# Mutating a nanobody against the ATP synthase epsilon chain

The target, an alphaproteobacterial ATP synthase epsilon chain: MSETLVQFELVSPEQLLMSEEVEMVVVPGSEGDFGVLPGHSPTITTVRPGVIHIFTNGTISSRIFVAGGFSEVTSDRCTVLAEEALPVDKMDKAIVESDLQIAIDELNKTDEKTAKKLAENRVNIQRAKLAAINSPVYQ

The starting nanobody binder: QVQLQESGGGLVQPGGSLRLSCAASGSIYSNDLVGWYRQAPGKQREPVAISVSEESTGYAEPVKGRFTISRDNAQNKVYLQMNSLKPEDTAVYYCWLYNVDSNVISWGQGTQVTVSS

Predicted starting complex, target first:
């Protein structure tokens, strides 16, 4: 039936965010970005903060930022369990810059090891959001 | 925007091999996505292979183990090595490139591959 398509699902802890048949998807894996096409070998990987690129109708139909999570891939399905997810086109740079400064301030004022690690992760997430929004100007 | 031109298609017997080449008119950057789609007569276009990086590739199940995508960013070329060809591989093959930084996709004009006795 859909041997040329992959069922892509994006799930947050509280809801299913997207469920569509797609031509392929590129996922920001912690070991490097990887592509999921129909018949991909089964795997489970961690996902770093970054952008999921979704291909339909011969073009990039969606770019979705995820703050990290896990990807479960089977031969005809790719499920990403994301801690935070939103379309890149909906992200507001000024808000992300403000959130980055808040995270940096929190990192600078905490001494406790666990709290410092959490603050570092929040900084990393906001920097990844800026990278997604700012995409690339330098040649 | 980069322009792409495929070559290397043709008529081949079942079990034969072909190597498709795709020449880009400009730079292929290391973070660009490149790949191949195909369209057989009367069918929807389908993805065949993607190269996310020199070390990360993906293949659609019907071609896995038989086709190999590679890229030469220094020469601005993308390749598809096609081995053990079958009649069901008959299609027009299209090279594509996605520039991640500009969010622009480019397509080649296509090259015909026909696998027939």
């Amino acid at each position: 039936m859909s041997e040329t398509l992959v069922q892509f699902e994006l799930v947050s802890p509280e809801q299913l965010l997207m469920s569509e048949e797609v031509e392929m998807v590129v996922v920001p894996g912690s070991e490097g970005d990887f592509g999921v096409l129909p018949g991909h070998s089964p795997t489970i990987t961690t996902v770093r903060p970054g952008v999921i690129h979704i291909f339909t109708n011969g073009t990039i139909s969606s770019r979705i930022f995820v703050a990290g999570g896990f990807s479960e891939v089977t031969s005809d399905r790719c499920t990403v369990l994301a801690e935070e997810a939103l379309p890149v086109d909906k992200m507001d740079k000024a808000i992300v810059e403000s959130d980055l400064q808040i995270a940096i301030d929190e990192l600078n004022k905490t001494d406790e090891k666990t709290a410092k690690k959490l603050a570092e992760n929040r900084v990393n997430i906001q920097r990844a959001k800026l990278a997604a929004i700012n995409s690339p100007v330098y040649q | 925007q980069v322009q792409l031109q495929e070559s290397g298609g043709g008529l081949v017997q079942p079990g034969g091999s072909l190597r498709l080449s795709c020449a880009a008119s400009g730079s292929i950057y290391s973070n660009d996505l490149v790949g191949w789609y195909r369209q057989a007569p009367g069918k929807q276009r389908e993805p065949v292979a993607i190269s996310v990086s020199e070390e990360s590739t993906g293949y659609a199940e019907p071609v896995k183990g038989r086709f190999t995508i590679s890229r030469d960013n220094a020469q601005n070329k993308v390749y598809l090595q096609m081995n053990s060809l079958k009649p069901e591989d008959t299609a027009v093959y299209y090279c594509w490139l996605y520039n991640v930084d500009s969010n622009v996709i480019s397509w080649g004009q296509g090259t015909q591959v026909t696998v027939s006795s």

## The site

The binder sits on target strands that present hydrophobic Met24, Val26, Leu37 and Phe55 alongside polar Glu23, Asp33, His53 and Arg63. Loops around the target's Pro38 and near its C-terminus complete the site. Numbering is sequential along each chain, so it may differ from standard antibody schemes.

All structures and outcomes here come from computing and comparing modelled interfaces, and none is measured. Each round mutates the parent sequence, the best design so far, and its mutations are discarded unless described as kept.

## CDR2 and CDR3 contacts

Round 1. Is the I50L, N103T variant predicted to improve on the parent sequence?

Prediction: No, a step backward. In the parent sequence, Ile50 rests on the target's Met24 and Leu37, and Asn103 on its Arg63. The variant cannot be placed reliably, so neither mutation can be singled out.

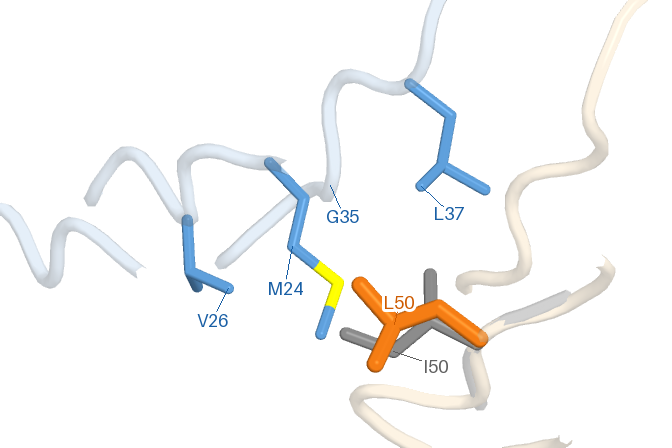
I50L near the target's Met24 and Leu37, with the old side chain gray, the new one orange and target residues blue. In every panel, a dashed line is a polar contact in that particular model; the description keeps to bonds found in a majority of the models.

Round 2. Is the V52G, Y59H, N103D variant modelled as a tighter or a looser binder?

Prediction: Neither, though it docks differently. Val52 lay against the target's Val26, Asp33 and Phe34, whereas Gly52 grazes its Ile44 and Glu72. His59 brushes the target's Thr46 and Phe70, and Asp103 meets its Leu16, close to the like-charged Glu9. The tie therefore says little about the original site.

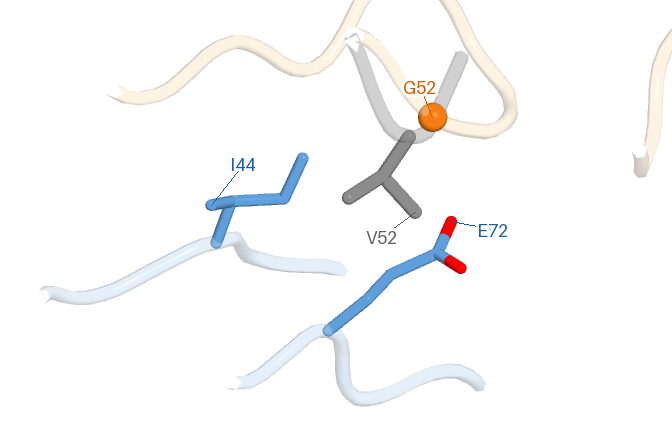
V52G near the target's Ile44 and Glu72, with the old binder laid onto the new pose.

Round 3. Do V52G and G58R weaken the predicted interaction?

Prediction: Yes, and no dependable pose emerges. Glycine removes the binder's Val52 side chain, while arginine adds bulk and charge where its Gly58 skimmed the target's Leu37. Either could contribute.

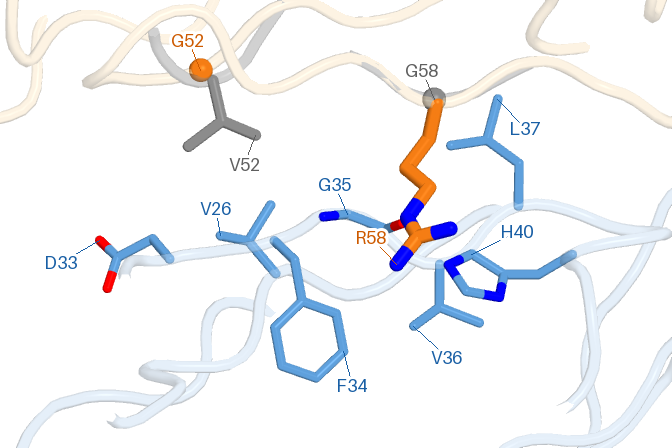
G58R and V52G overlaid on the parent's pose, near the target's Val26, Asp33 and Leu37.

Round 4. Do I50L, N103F and I105M push predicted affinity up or down?

Prediction: Down. The binder's Ile105 lay on the target's Thr59, but the variant's placement is uncertain. I50L recurs from round 1, hinting that side-chain shape matters there, although its companions cloud the inference.

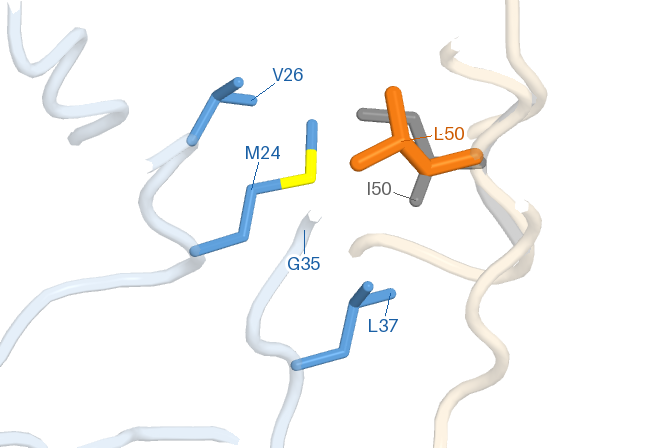
I50L beside the target's Met24, Val26 and Leu37.

## CDR1, CDR2 and the target's strands

Round 5. What is the expected effect of L33F and Y59F on binding?

Prediction: A large enhancement, and both are kept. The binder's Leu33 reached only the target's Phe55, while Phe33 also covers Val26 and His53. Its position 59 just brushes the target's Leu37 before and after. The broad ring at 33 is thus the likelier cause, though it is not tested alone.

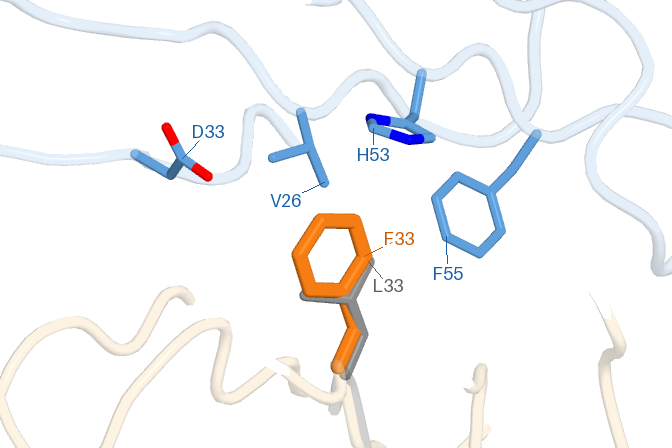
L33F beside the target's Val26, His53 and Phe55.

Round 6. Is the I50S, V52E, I105Y variant predicted to be an improvement?

Prediction: No, a large step backward, without a trustworthy pose. Serine takes hydrophobic bulk away from the target's Met24 and Leu37, glutamate may be repelled by its Asp33, and tyrosine needs more room beside its Thr59.

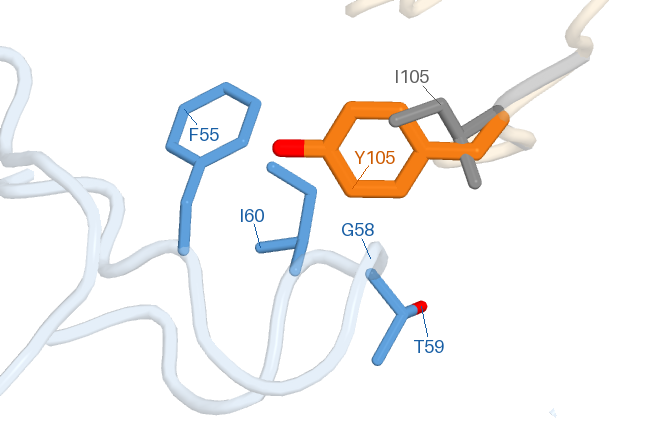
I105Y overlaid on the parent's pose, near the target's Phe55 and Thr59.

Round 7. Should the F33I, I50L, S102V variant bind more tightly or more loosely?

Prediction: Much more loosely. Ile33 only grazes the target's Val26, giving up His53 and Phe55. Leu50 holds its contacts and adds the target's Gly35, Val102 reaches its Tyr138, and the binder's Tyr98 meets its Phe55. These gains apparently cannot replace the ring.

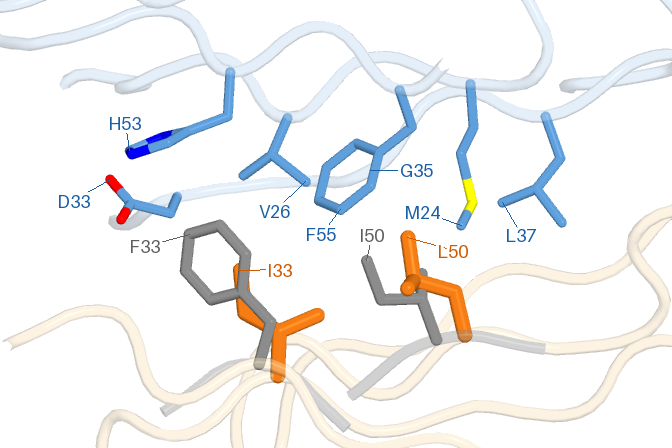
I50L and F33I among the target's Met24, Val26, His53 and Phe55.

Round 8. Do F33G and V52I weaken the modelled interaction?

Prediction: Yes, greatly, and the pose is unresolved. Glycine strips away the ring that covered the target's Val26, His53 and Phe55, which plausibly outweighs adding one carbon to the binder's Val52.

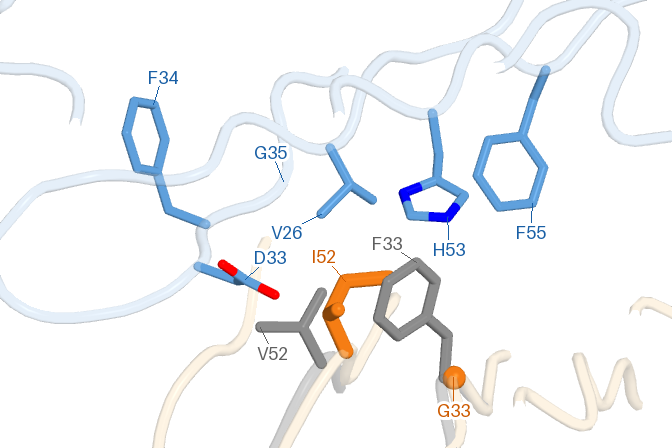
V52I and F33G overlaid on the parent's pose, near the target's Val26, Asp33 and Phe55.

## CDR3 and the target's C-terminal loop

Round 9. Do N99R, D101N and S102T move predicted affinity up or down?

Prediction: Up, and all three are kept. The binder's position 99 has no consistent partner either way. Asn101 skims the target's Ser135 and Pro136 as Asp101 did, and Thr102 now brushes its Val137. The binder becomes more positively charged, but these faint contacts do not explain the gain.

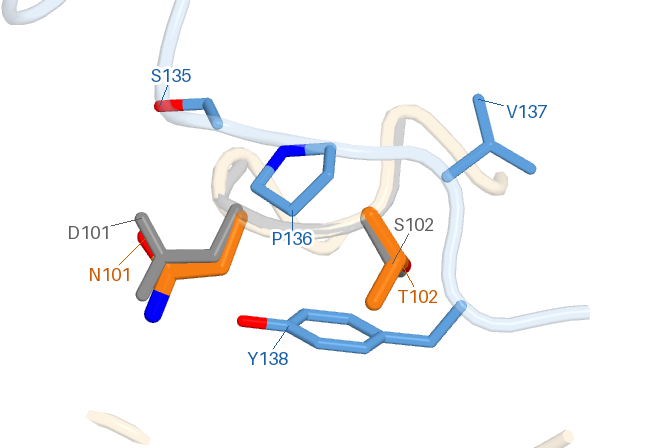
D101N and S102T beside the target's Ser135, Pro136 and Val137.

## The surface around the target's Val26 and Phe55

Round 10. How are F33Y, V52N and I105T expected to affect binding?

Prediction: They diminish it sharply. Tyr33 preserves the ring's contacts and hydrogen-bonds to the target's His53, Asn52 bonds to its Asp33, and Thr105 to its Gly58 backbone. However, position 52 leaves the target's Val26 and 105 leaves its Thr59, while neighbouring contacts rearrange. Polar groups must shed water to pair up, so the new bonds may not repay the lost packing.

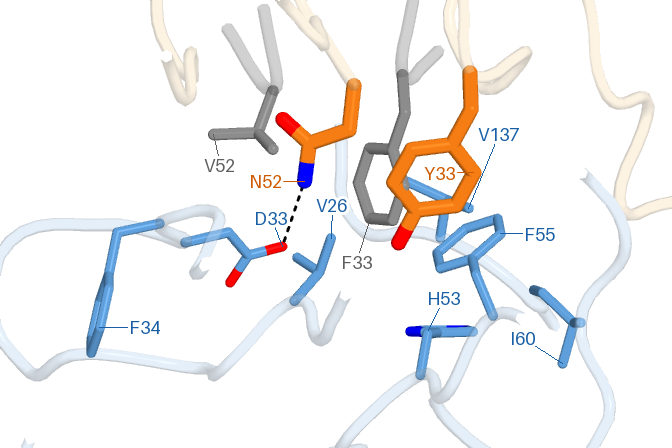
F33Y and V52N near the target's Val26, Asp33 and His53.

Round 11. Is the F33L, F59A, T102S variant predicted to improve on the parent sequence?

Prediction: No, it falls far behind. Leu33 touches the target's Val26 and Phe55 but misses His53. Ala59 loses light contact with the target's Leu37 and Pro38, Ser102 settles on its Pro136, and the binder's Ile105 slips off its Thr59. This again suggests that the ring at 33 matters.

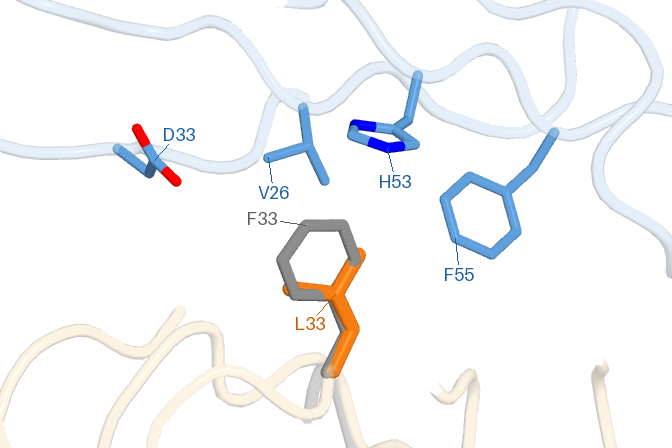
F33L beside the target's Val26, His53 and Phe55.

Round 12. Is the V52I, Y98W variant modelled as tighter or looser?

Prediction: Far looser, with no reliable placement. The binder's Tyr98 lay against the target's His53 and Ile60, and its Val52 against Val26 and Asp33. Both replacements are bigger, so crowding is a possible cause.

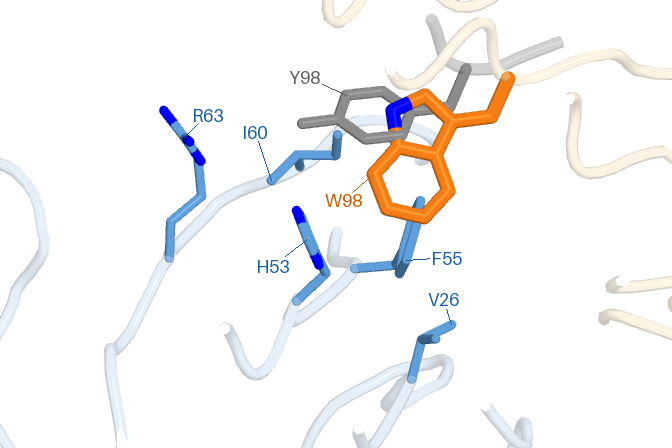
Y98W near the target's His53, Ile60 and Arg63.

Round 13. Do I50F and N103E weaken the predicted interaction?

Prediction: Yes, severely, leaving the pose in doubt. Glutamate might in principle pair with the target's Arg63, which Asn103 touched, but a rigid ring may not fit where Ile50 met the target's Met24 and Leu37.

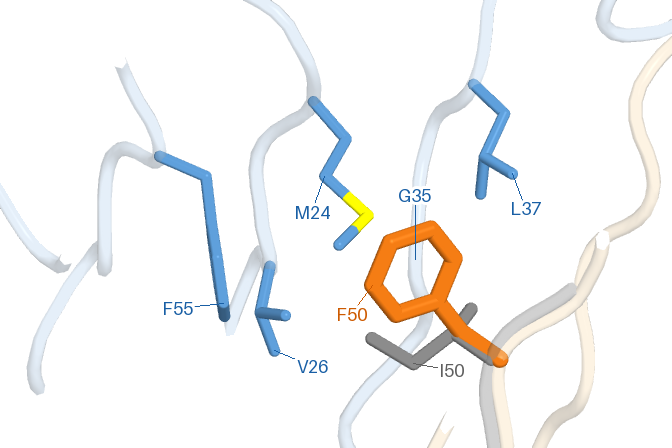
I50F overlaid on the parent's pose, near the target's Met24, Leu37 and Phe55.

Round 14. Do G58N and W96F push computed affinity up or down?

Prediction: Up, and both are kept. Where the binder's Gly58 only skimmed the target's Leu37, Asn58 rests on its Gly35 and hydrogen-bonds to that backbone. Phe96 covers the target's Met24 and Phe55 as Trp96 did. The binder's Ala60 takes over from Ile50 against Leu37, and its Lys64 loses a bond to the target's Gly39. A small amide suits exposed backbone, but either mutation could drive the gain.

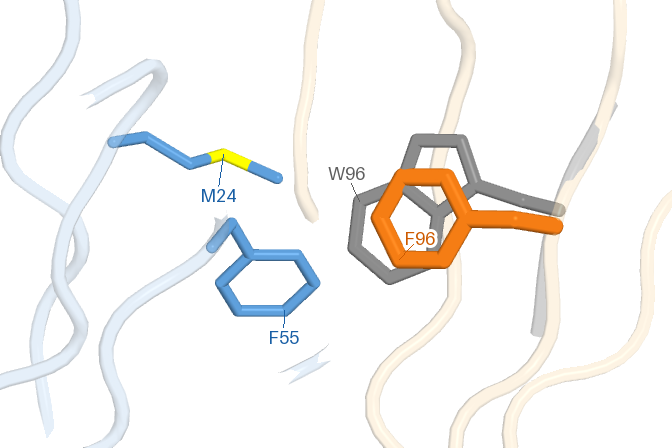
W96F beside the target's Met24 and Phe55.

Round 15. What effect on binding is expected from S30F, F33L and N103Q?

Prediction: A steep decline, with no clear pose. The binder's Ser30 grazed the target's Tyr138 and its Asn103 touched Arg63, and both positions grow. Losing the Phe33 ring is a plausible cause, given round 11.

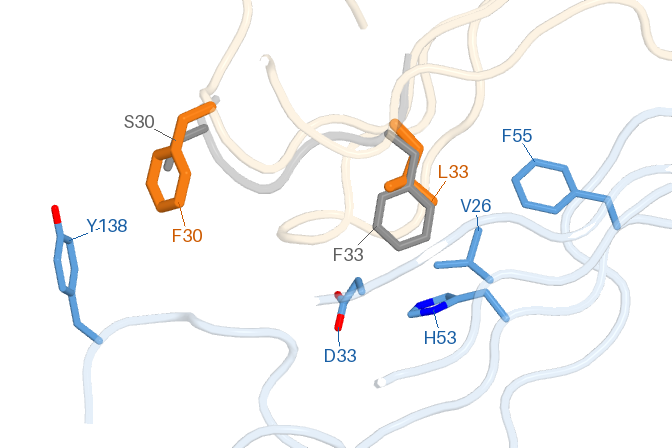
F33L and S30F near the target's Val26, Phe55 and Tyr138.

Round 16. Is the F33L, Y98F variant predicted to be an improvement?

Prediction: No, a major setback, and its placement is uncertain. Both mutations trim binder side chains that lay against the target's His53. Since F33L is present, the value of the Tyr98 hydroxyl remains unknown.

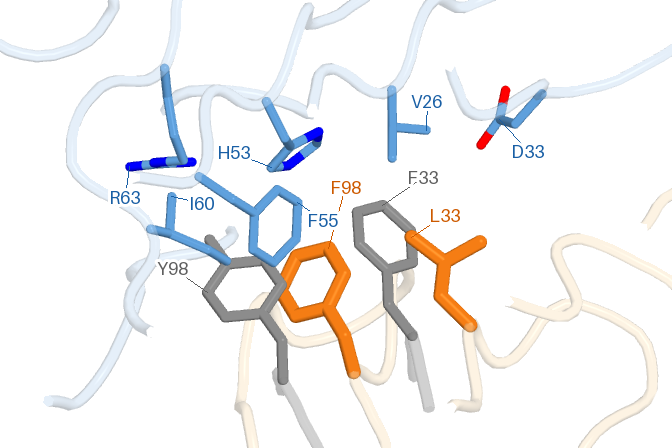
Y98F and F33L near the target's His53, Phe55 and Ile60.

Round 17. Should the I50K, Y98H variant bind more tightly or more loosely?

Prediction: Much more loosely, without a credible pose. Lysine brings a charge where Ile50 now sits against the target's greasy Met24 and Phe55. Histidine offers a smaller, more polar ring than Tyr98 to the target's His53 and Ile60. Both could be costly.

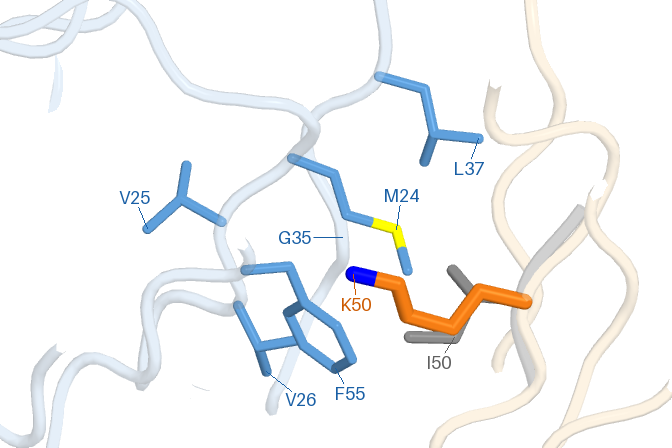
I50K overlaid on the parent's pose, near the target's Met24, Leu37 and Phe55.

## The whole interface

The best design is that of round 14, carrying L33F, G58N, Y59F, W96F, N99R, D101N and S102T. Its interface is modelled with confidence, and it is predicted to bind far better than the starting nanobody.

Its sequence: QVQLQESGGGLVQPGGSLRLSCAASGSIYSNDFVGWYRQAPGKQREPVAISVSEESTNFAEPVKGRFTISRDNAQNKVYLQMNSLKPEDTAVYYCFLYRVNTNVISWGQGTQVTVSS

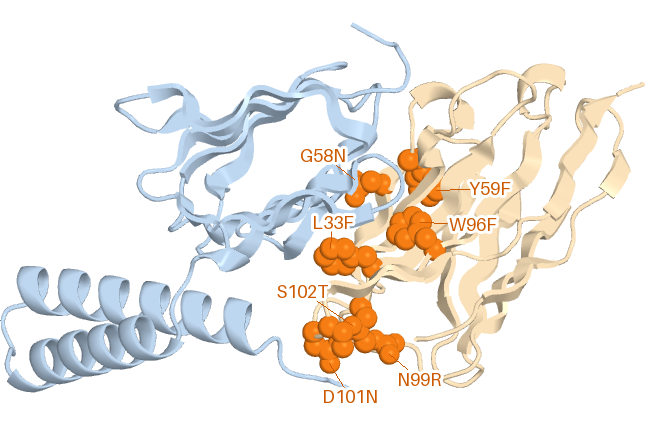
The final complex, with the target pale blue, the binder pale orange and the side chains that differ from the start as orange spheres.

## What this target wants

The predictions favor close hydrophobic cover of the target's Met24, Val26, His53 and Phe55. The binder supplies it with phenylalanine at 33, compact branched Ile50 and Val52, and aromatic rings at 96 and 98.

Around that core, the favored design hydrogen-bonds to the target's backbone: Asn31 to Pro136, Ser56 to Asp33, Asn58 to Gly35, Glu61 to Pro38 and Trp107 to Gly58. The binder's Tyr37 also bonds to the target's Glu23, its Asn103 lies against Arg63, and its Ile105 against Phe55.

The predictions argue against shrinking the binder's position 33, putting charged or polar groups at 50 and 52, enlarging 50, 52 or 98, and trading packing for hydrogen bonds. Because every round combines mutations, these preferences are inferred from patterns across variants.